The target is the bacterial disulfide bond reductase DsbH.

Target sequence: MKKIVMMLFVVFGSLSMQAQNLNWHTDVKEAIAVSNKVKKPLLLFFTGSDWCGWCIRLQKEVLTTPEFAKWASENVVLVELDYPRRSNQSPEVKNQNNELQQAFGIQGFPTVYFASAESIGGRINFKGLGSTGYVAGGPAPWLQAANSILSHK

Starting nanobody, numbered sequentially like the target: QVQLQESGGGLVQAGGSLRLSCAASGSTFSRLSFGWYRQAPGKEREFVATINWGGSTNYADSVKGRFTISRDNAKNTVYLQMNSLKPEDTAVYYCAVISISRGGTITIERYWGQGTQVTVSS

Predicted complex (target, then binder):
């Protein structure tokens, strides 16, 4: 007499939370191509990495946190637009960043600008979704501001 | 669709001044953002100054305090006033459209002028 034991295989898929280093693009055309492929808006981070105190605070308190990393991987394509005073930058990046600062009318740092973009025959069209700066209280209140911008557009 | 024509280049003694002009046609001038760029022989083209549709300006560190970009929307013209010129300012200077602002849309579309030579002698 063999009793057939029905084994219930519960397949636990590994939910691996990978700690990921965020991919901050420095080439905006590359970022636009990724943004269109994955259908996520751009996060344009206008920053002075080696002189801007509020930019350094935002980076430390929000942009390097696990909460931001998870949110960013799900919601945006990241672009760093840096304006350093004490380090070298290629002429291509320097020119790109200056032109984007002027095109978006950026007058202060930090500015985090959300946009969608399309590229047609070398022509780039940005549609601005909104912007935010430094927000105190760590990632939660900053992400609330960011999500408010993204939900309205 | 945008056409740009530079003028006002020439030979000038070190410490002197020149004013470059860039006449624009073929689009609504007040929506355009412009830049001046320069290229010395054997070097890459580099940023000099920009002015956006709202009149905000930026300058390369090498020209801050010496050069002034301005615009006259009535004349459809952008200017570069160059003071305290140095031999290292010797280059072909190019005017460019760098972007177009149409309400909530910003278009990055580059149009170049043909350039004007600036030569600064010591």
């Amino acid at each position: 007499m063999k009793k057939i034991v029905m084994m219930l295989f519960v397949v636990f898929g590994s939910l691996s939370m990978q700690a990921q280093n965020l991919n901050w693009h420095t080439d905006v055309k590359e970022a636009i191509a990724v943004s269109n492929k994955v259908k996520k808006p751009l996060l344009l981070f206008f920053t002075g990495s080696d002189w801007c105190g509020w930019c350094i605070r935002l980076q430390k308190e929000v942009l390097t946190t696990p909460e931001f990393a998870k949110w960013a991987s799900e919601n945006v394509v990241l672009v760093e637009l840096d304006y350093p005073r004490r380090s070298n930058q290629s002429p291509e990046v320097k020119n790109q960043n200056n032109e984007l600062q002027q095109a978006f009318g950026i007058q202060g740092f930090p500015t985090v600008y959300f946009a969608s973009a399309e590229s047609i025959g070398g022509r780039i069209n940005f549609k601005g979704l909104g912007s935010t700066g430094y927000v105190a209280g760590g990632p939660a209140p900053w992400l609330q501001a960011a999500n408010s911008i993204l939900s309205h557009k | 669709q945008v056409q740009l024509q530079e003028s006002g280049g020439g030979l000038v003694q070190a410490g002197g001044s020149l004013r470059l002009s860039c006449a624009a046609s073929g689009s609504t001038f007040s929506r355009l953002s412009f830049g001046w760029y320069r290229q010395a022989p054997g070097k890459e083209r580099e940023f000099v100054a920009t002015i956006n549709w709202g009149g905000s300006t930026n300058y390369a560190d090498s020209v801050k305090g010496r050069f002034t970009i301005s615009r006259d929307n009535a004349k459809n013209t952008v200017y570069l006033q160059m003071n305290s010129l140095k031999p290292e300012d010797t280059a072909v200077y190019y005017c460019a459209v760098i972007s177009i602002s149409r309400g909530g849309t910003i278009t990055i579309e580059r149009y170049w002028g043909q350039g004007t030579q600036v030569t600064v002698s010591s």

All structures and effects on binding described here are computed predictions, not measurements.

## Candidate 1: positions 51, 56 and 108

Problem: What does Ile51Gln/Ser56Gly/Ile108Leu do to the starting nanobody?

Solution: Predicted affinity falls. In CDR2, Gln51 loses isoleucine's faint touch on target Gln102, and Gly56 lacks the backbone hydrogen bond that Ser56 makes to that residue, only grazing target Gln107. In CDR3, Leu108 keeps the backbone bond to target Ile124 and the packing on Phe126, but stops packing on Ile124. Any of these losses could be responsible. The starting sequence remains the working design.

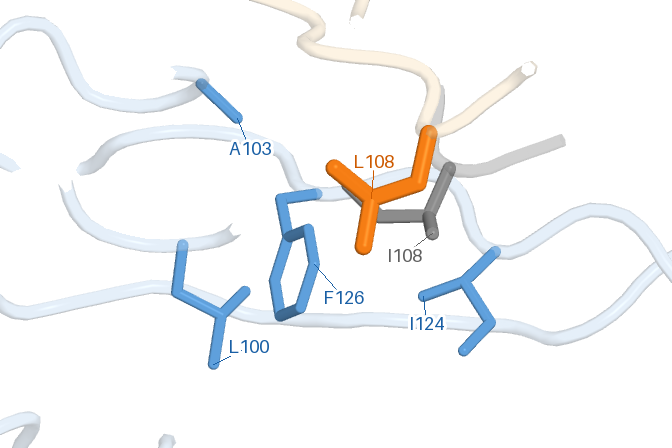
Ile108Leu near target Leu100, Ala103, Ile124 and Phe126, with the old side chain gray, the new one orange and the target's residues blue. Dashes in these pictures mark polar contacts in a single prediction; the description keeps to bonds found in a majority of the models.

## Candidate 2: position 98

Problem: How does Ile98Leu, in CDR3, fare?

Solution: It lowers predicted affinity and is dropped. Ile98 just brushes target Gln102, while Leu98 has no steady target contact. So small a loss hardly explains the result, though moving the side chain's branch point might alter how the loop sits.

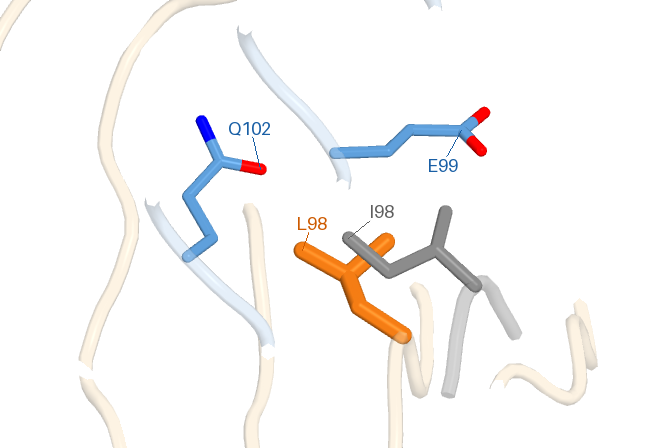
Ile98Leu with target Glu99 and Gln102.

## Candidate 3: position 99

Problem: What follows from Ser99Ile, which puts a larger, nonpolar side chain in CDR3?

Solution: Predicted affinity rises, and this becomes the working design. Ser99 packs on target Ala103, whereas Ile99 makes no steady contact with the target. The whole pose shifts: framework Phe47 now packs on target Pro91, and binder Thr50 trades packing on Gln102 for packing and a hydrogen bond with Asn95, on the target's helix. Binder Gly104 loses its backbone bond to target Gly128, and binder Ile108 leaves Phe126. The benefit is probably indirect, coming from the new seating.

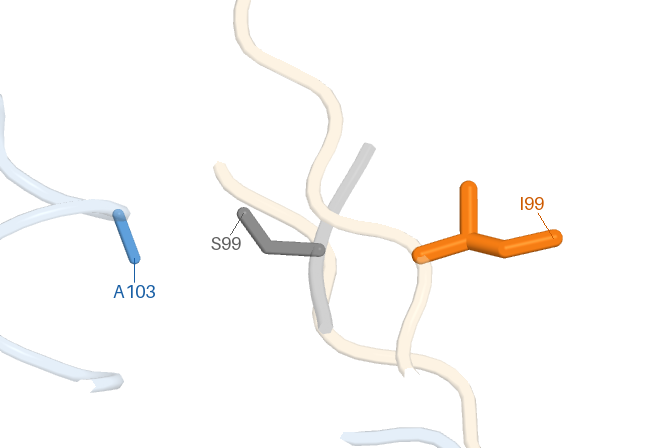
Ser99Ile with target Ala103.

## Candidate 4: position 108

Problem: What is the effect of Ile108Met in the shifted pose?

Solution: The mutation raises predicted affinity and is kept. Ile108 packs on target Ala103 and makes a backbone hydrogen bond with strand residue Ile124. Met108 retains both and also reaches Glu99 and Leu100 on the target's helix. Methionine is longer and does not branch near the backbone, which likely lets it fill more of the space between helix and strand.

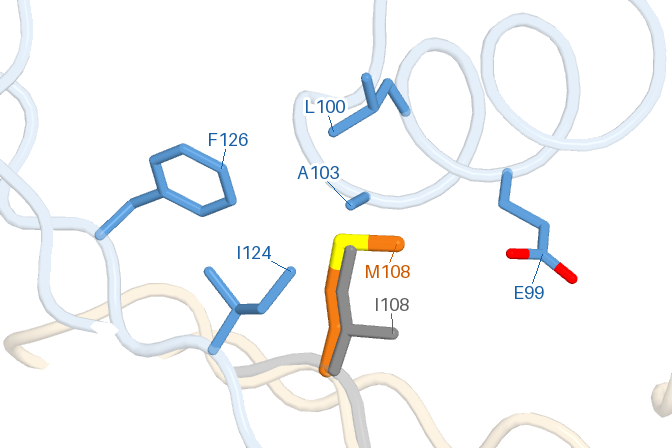
Ile108Met among target Glu99, Leu100, Ala103, Ile124 and Phe126.

## Candidate 5: positions 50, 53 and 98

Problem: How does Thr50Asn/Trp53Ser/Ile98Leu compare with the working design?

Solution: Predicted affinity rises, and all three mutations are carried forward. By now Thr50, in CDR2, only skims target Asn95; Asn50 packs on it and forms a hydrogen bond, as paired amides readily can. Neither tryptophan nor serine at binder position 53 holds a target contact, and Leu98 packs on target Glu99 as Ile98 does. The clearest contact change is at position 50, but the gain cannot be assigned to one mutation. Ile98Leu, unfavorable earlier, is at least tolerated in this setting.

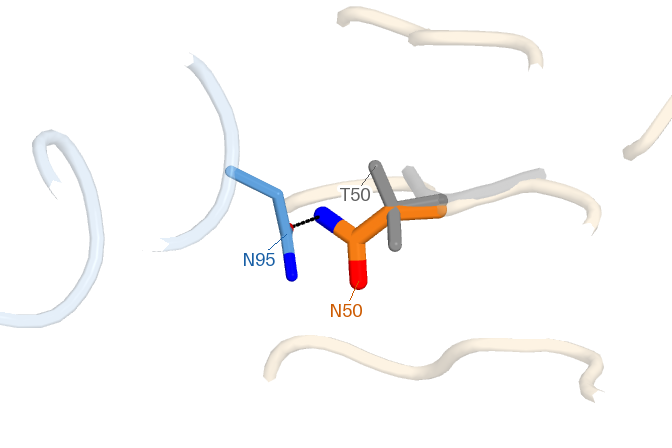
Thr50Asn with target Asn95.

## Candidate 6: position 98

Problem: What happens when Leu98Lys brings a positive charge into CDR3?

Solution: Predicted affinity falls sharply, so Leu98 stays. Lys98 still packs on target Glu99 and adds a salt bridge to it, while binder Met108 gains packing on target Phe126. These contacts do not explain the drop. Possibly the lysine pays heavily for shedding water, or crowds binder Arg110, which already pairs with Glu99.

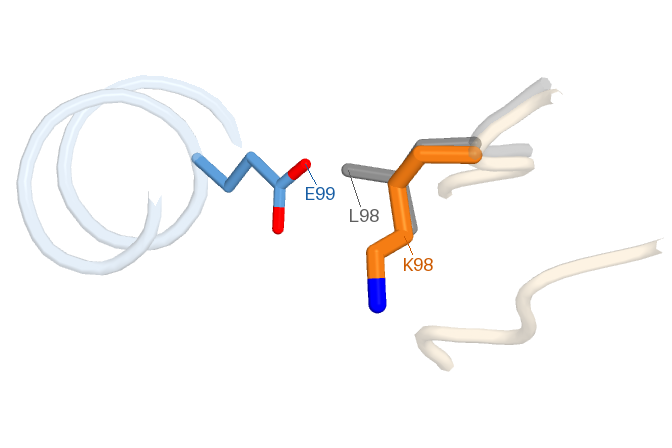
Leu98Lys with target Glu99.

## Candidate 7: position 110

Problem: What does Arg110His, near the end of CDR3, change?

Solution: Predicted affinity holds about level, and the working design keeps Arg110. The salt bridge to target Glu99 becomes a hydrogen bond from histidine. Elsewhere, binder Tyr37 gains a hydrogen bond to target Asn95 and binder Asn58 packs on Lys94, while binder Ile106 stops packing on Phe126. A full positive charge seems dispensable here, though the other changes may offset its loss.

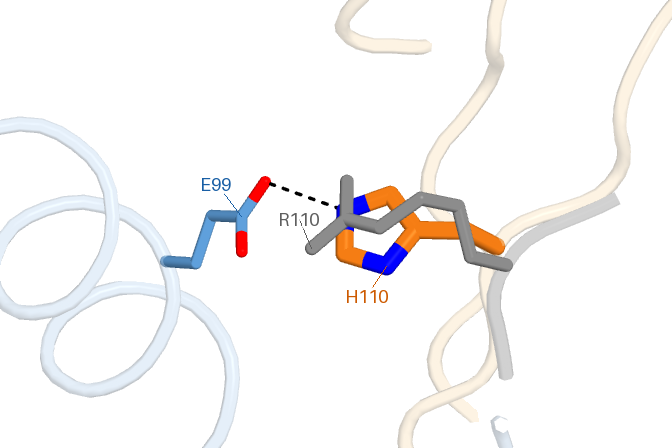
Arg110His with target Glu99.

## Candidate 8: positions 58, 107 and 108

Problem: Where does Asn58Met/Thr107Phe/Met108Leu leave the design?

Solution: Predicted affinity falls a long way, and none of the mutations is kept. In CDR2, Met58 packs on target Pro91, Lys94 and Asn95 but cannot make asparagine's hydrogen bond to the Pro91 backbone. Phe107 lies against target Arg123 and Asn125, losing threonine's hydrogen bond to Asn125. Leu108 keeps its contacts with target Ala103 and Ile124 but exchanges Glu99 and Leu100 for Phe126. Replacing polar bonds with nonpolar bulk may be costly on these polar patches.

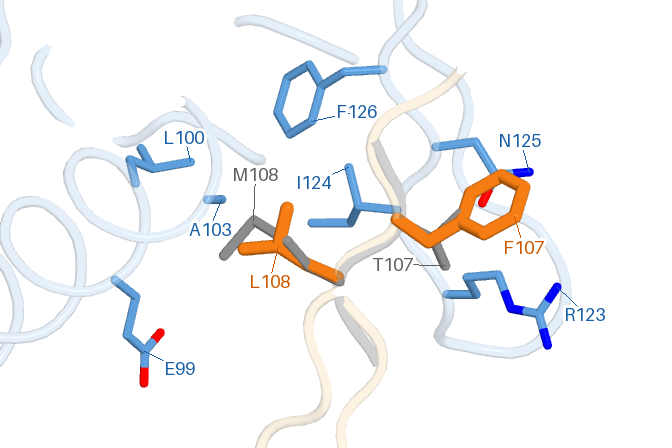
Met108Leu and Thr107Phe with target Glu99, Leu100, Ala103, Arg123, Asn125 and Phe126.

## Candidate 9: position 108

Problem: What does Met108Leu do by itself?

Solution: There is no real change in predicted affinity, and Met108 is retained. Leu108 preserves the backbone bond to target Ile124 and the packing on Glu99 and Ala103, swapping Leu100 for Phe126. Binder Ile106 loses its own packing on Phe126. Leucine appears to fill this space about as well as methionine, which suggests that the previous candidate's fall involves position 58, position 107 or the combination.

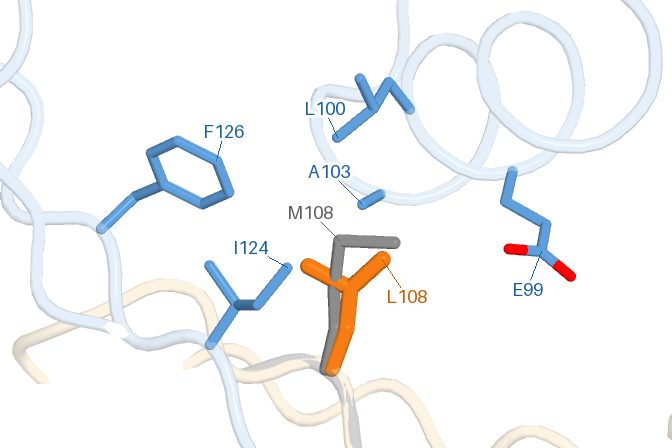
Met108Leu among target Glu99, Leu100, Ala103, Ile124 and Phe126.

## Candidate 10: positions 50, 98 and 108

Problem: What comes of Asn50Thr/Leu98Ile/Met108Ile, which restores three starting residues?

Solution: The result is a large fall in predicted affinity, and the working design stands. Thr50 hydrogen bonds to target Asn95 without packing on it, and Ile98 still rests on target Glu99. Ile108 keeps Ala103 and the backbone bond to Ile124 but no longer reaches the target's Glu99 or Leu100. This agrees with the earlier gain from Ile108Met, although the other reversions may contribute.

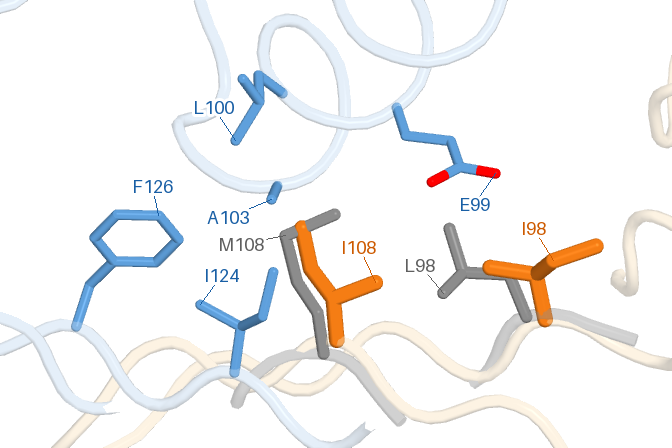
Met108Ile and Leu98Ile with target Glu99, Leu100, Ala103, Ile124 and Phe126.

## Candidate 11: position 50

Problem: How does the nonpolar substitution Asn50Val perform?

Solution: Predicted affinity is essentially unchanged, so Asn50 stays. Valine packs on target Asn95 but has no side-chain group for hydrogen bonding. A close fit against Asn95 may therefore matter more than the bond.

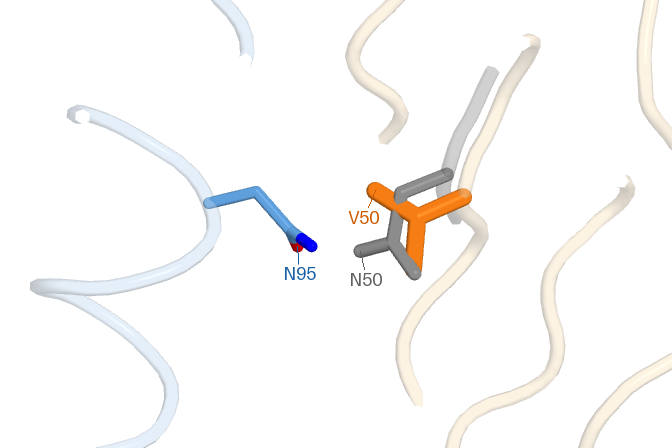
Asn50Val with target Asn95.

## Candidate 12: positions 58, 106 and 108

Problem: What is the effect of Asn58Lys/Ile106Leu/Met108Tyr?

Solution: Predicted affinity falls steeply, and the candidate is set aside. Lys58 gives up the hydrogen bond and packing with target Pro91, merely grazing target Asn98. In CDR3, Leu106 reproduces isoleucine's packing on target Ala103, Phe104 and Phe126, and its backbone bond to Phe126. Tyr108 stays bonded to target Ile124 and packs on Leu100, Ile124 and Phe126, but leaves Glu99 and Ala103. The lost Pro91 contact and a poorly fitting ring are both plausible causes.

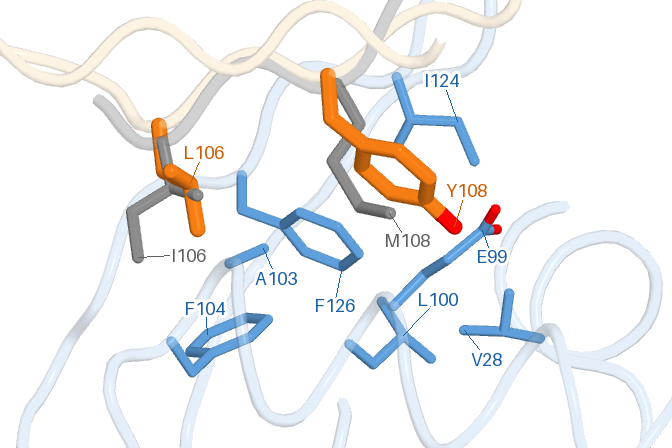
Met108Tyr and Ile106Leu with target Glu99, Leu100, Ala103, Phe104, Ile124 and Phe126.

## Candidate 13: position 58

Problem: How does the design respond to Asn58Tyr?

Solution: Down goes predicted affinity, and Asn58 is kept. Tyrosine packs on target Lys94 and Asn98 and hydrogen bonds to Asn98, but abandons Pro91. Methionine and lysine here also lose the bond to the Pro91 backbone, so the short asparagine amide may be especially well placed for it.

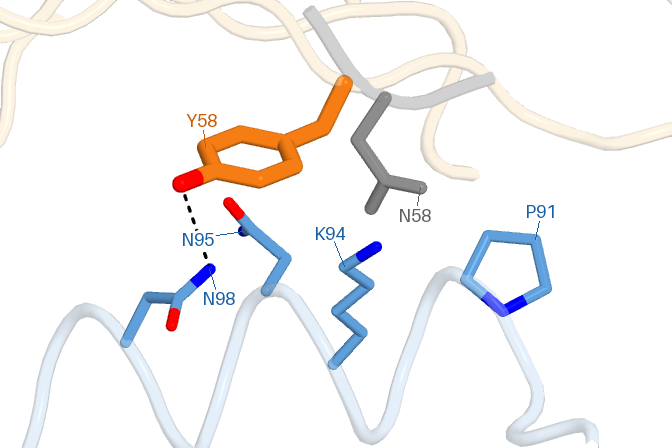
Asn58Tyr with target Pro91, Lys94, Asn95 and Asn98.

## Candidate 14: positions 50, 98 and 106

Problem: What does Asn50Leu/Leu98Tyr/Ile106Met do?

Solution: Predicted affinity falls drastically, leaving the working design as it is. The original residues engage target Asn95 from position 50, Glu99 from position 98, and Ala103, Phe104 and Phe126 from position 106. The variant cannot be placed reliably on the target, so its contacts are unknown and cannot explain the result.

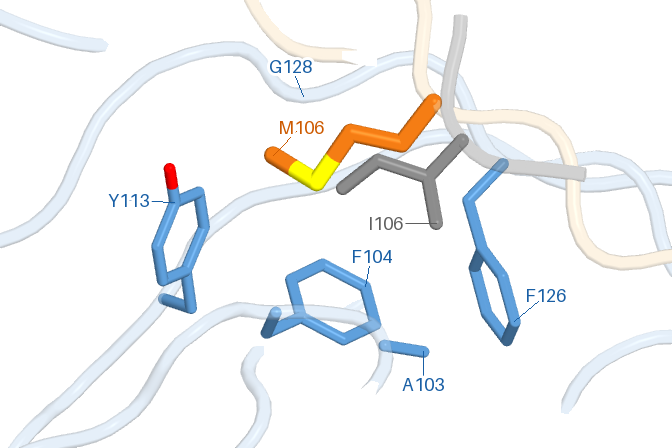
Ile106Met with target Ala103, Phe104, Tyr113, Phe126 and Gly128.

## Candidate 15: positions 59, 100 and 106

Problem: How does Tyr59Leu/Ile100Leu/Ile106Met fare?

Solution: It lowers predicted affinity and is not adopted. Leu59, in CDR2, skims target Pro91 as tyrosine does, and binder Leu100 matches isoleucine's packing on target Gln102 and Ala103. Met106 keeps the contacts with target Phe104 and Phe126 but loses Ala103, while binder Asn58 gains packing on Lys94. A looser fit at position 106 is a possible cause, though it is not tested alone.

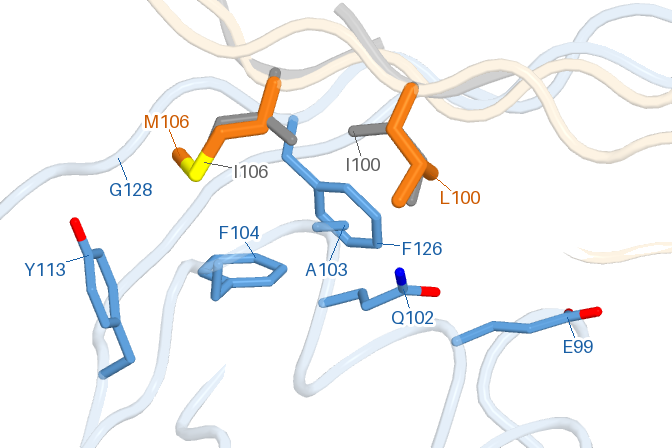
Ile106Met and Ile100Leu with target Gln102, Ala103, Phe104 and Phe126.

## Candidate 16: positions 98, 100 and 108

Problem: What follows from Leu98Ile/Ile100Leu/Met108Ser, all in CDR3?

Solution: Predicted affinity falls far below that of the working design, which is retained. Before mutation, these residues together cover target Glu99, Leu100, Gln102 and Ala103; afterwards, no trustworthy pose emerges. Small, polar serine would be expected to leave methionine's space unfilled, but its share of the loss is uncertain.

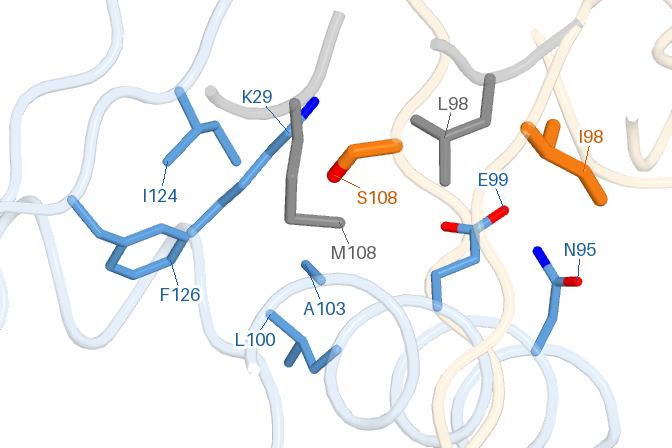
Met108Ser and Leu98Ile laid onto the working design's pose, with target Glu99, Leu100, Ala103, Ile124 and Phe126.

## Candidate 17: position 106

Problem: What does Ile106Pro do to the CDR3 loop?

Solution: A large fall in predicted affinity follows, and Ile106 stays. Pro106 retains packing on target Phe104 and Phe126 and a backbone bond with Phe126, but loses Ala103. Binder Arg102 loses its hydrogen bonds to the backbone of target Gln102 and Ala103, and binder Thr107 shifts its packing from Arg123 to Asn125. Proline's rigid ring probably bends the loop, disturbing its neighbors.

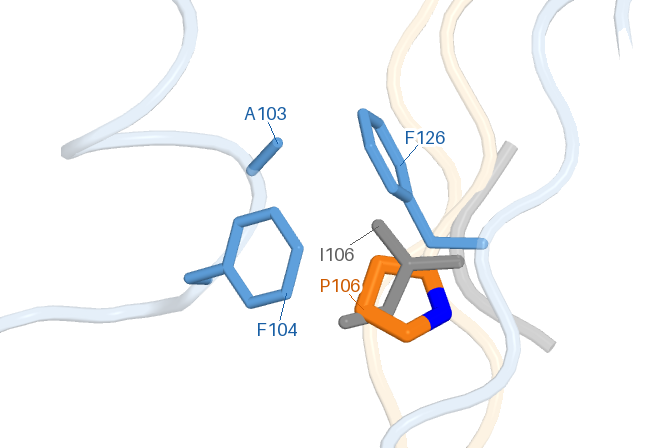
Ile106Pro with target Ala103, Phe104 and Phe126.

## The final design and the target's preferences

The best design is candidate 5, carrying Thr50Asn/Trp53Ser/Ile98Leu/Ser99Ile/Ile108Met. Its predicted affinity is far above the starting nanobody's, and its interface is modelled with confidence.

Final sequence: QVQLQESGGGLVQAGGSLRLSCAASGSTFSRLSFGWYRQAPGKEREFVANINSGGSTNYADSVKGRFTISRDNAKNTVYLQMNSLKPEDTAVYYCAVLIISRGGTITMERYWGQGTQVTVSS

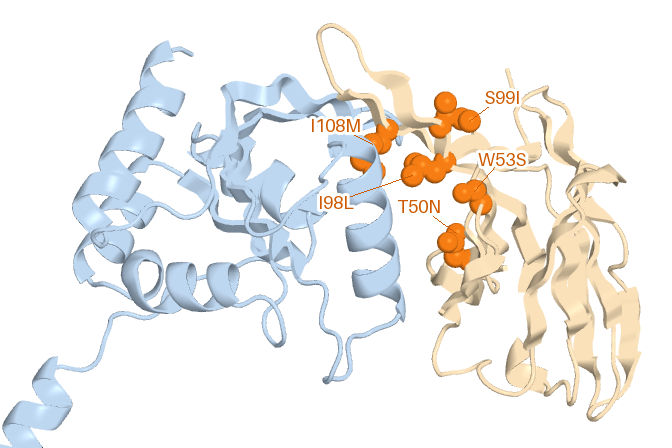
The whole final complex, with the target pale blue, the binder pale orange and the side chains that differ from the start as orange spheres.

The predictions favor a CDR3 that pairs backbone to backbone with the target's strand at Ile124 and Phe126 while packing against the helix from Glu99 to Phe104. On the binder, they favor methionine or leucine at 108, isoleucine at 106 and, apparently for the pose it brings, isoleucine at 99. Nonpolar Leu98 and Ile100 cover the helix, Arg102 bonds to its backbone, and Thr107 bonds to target Asn125. Arginine or histidine at 110 supplies a polar partner for target Glu99.

Further along the helix, binder Phe47 packs on target Pro91, Glu92 and Asn95. Here the predictions favor a compact asparagine or valine at binder position 50, and asparagine at 58 to bond with the Pro91 backbone.

They disfavor lysine at 98, proline at 106 and tyrosine at 58, and rank isoleucine below methionine at 108. Phenylalanine at 107, methionine at 106, and tyrosine or serine at 108 are suspect, but appear only alongside other mutations. An added salt bridge or hydrogen bond does not by itself ensure higher predicted affinity on this surface.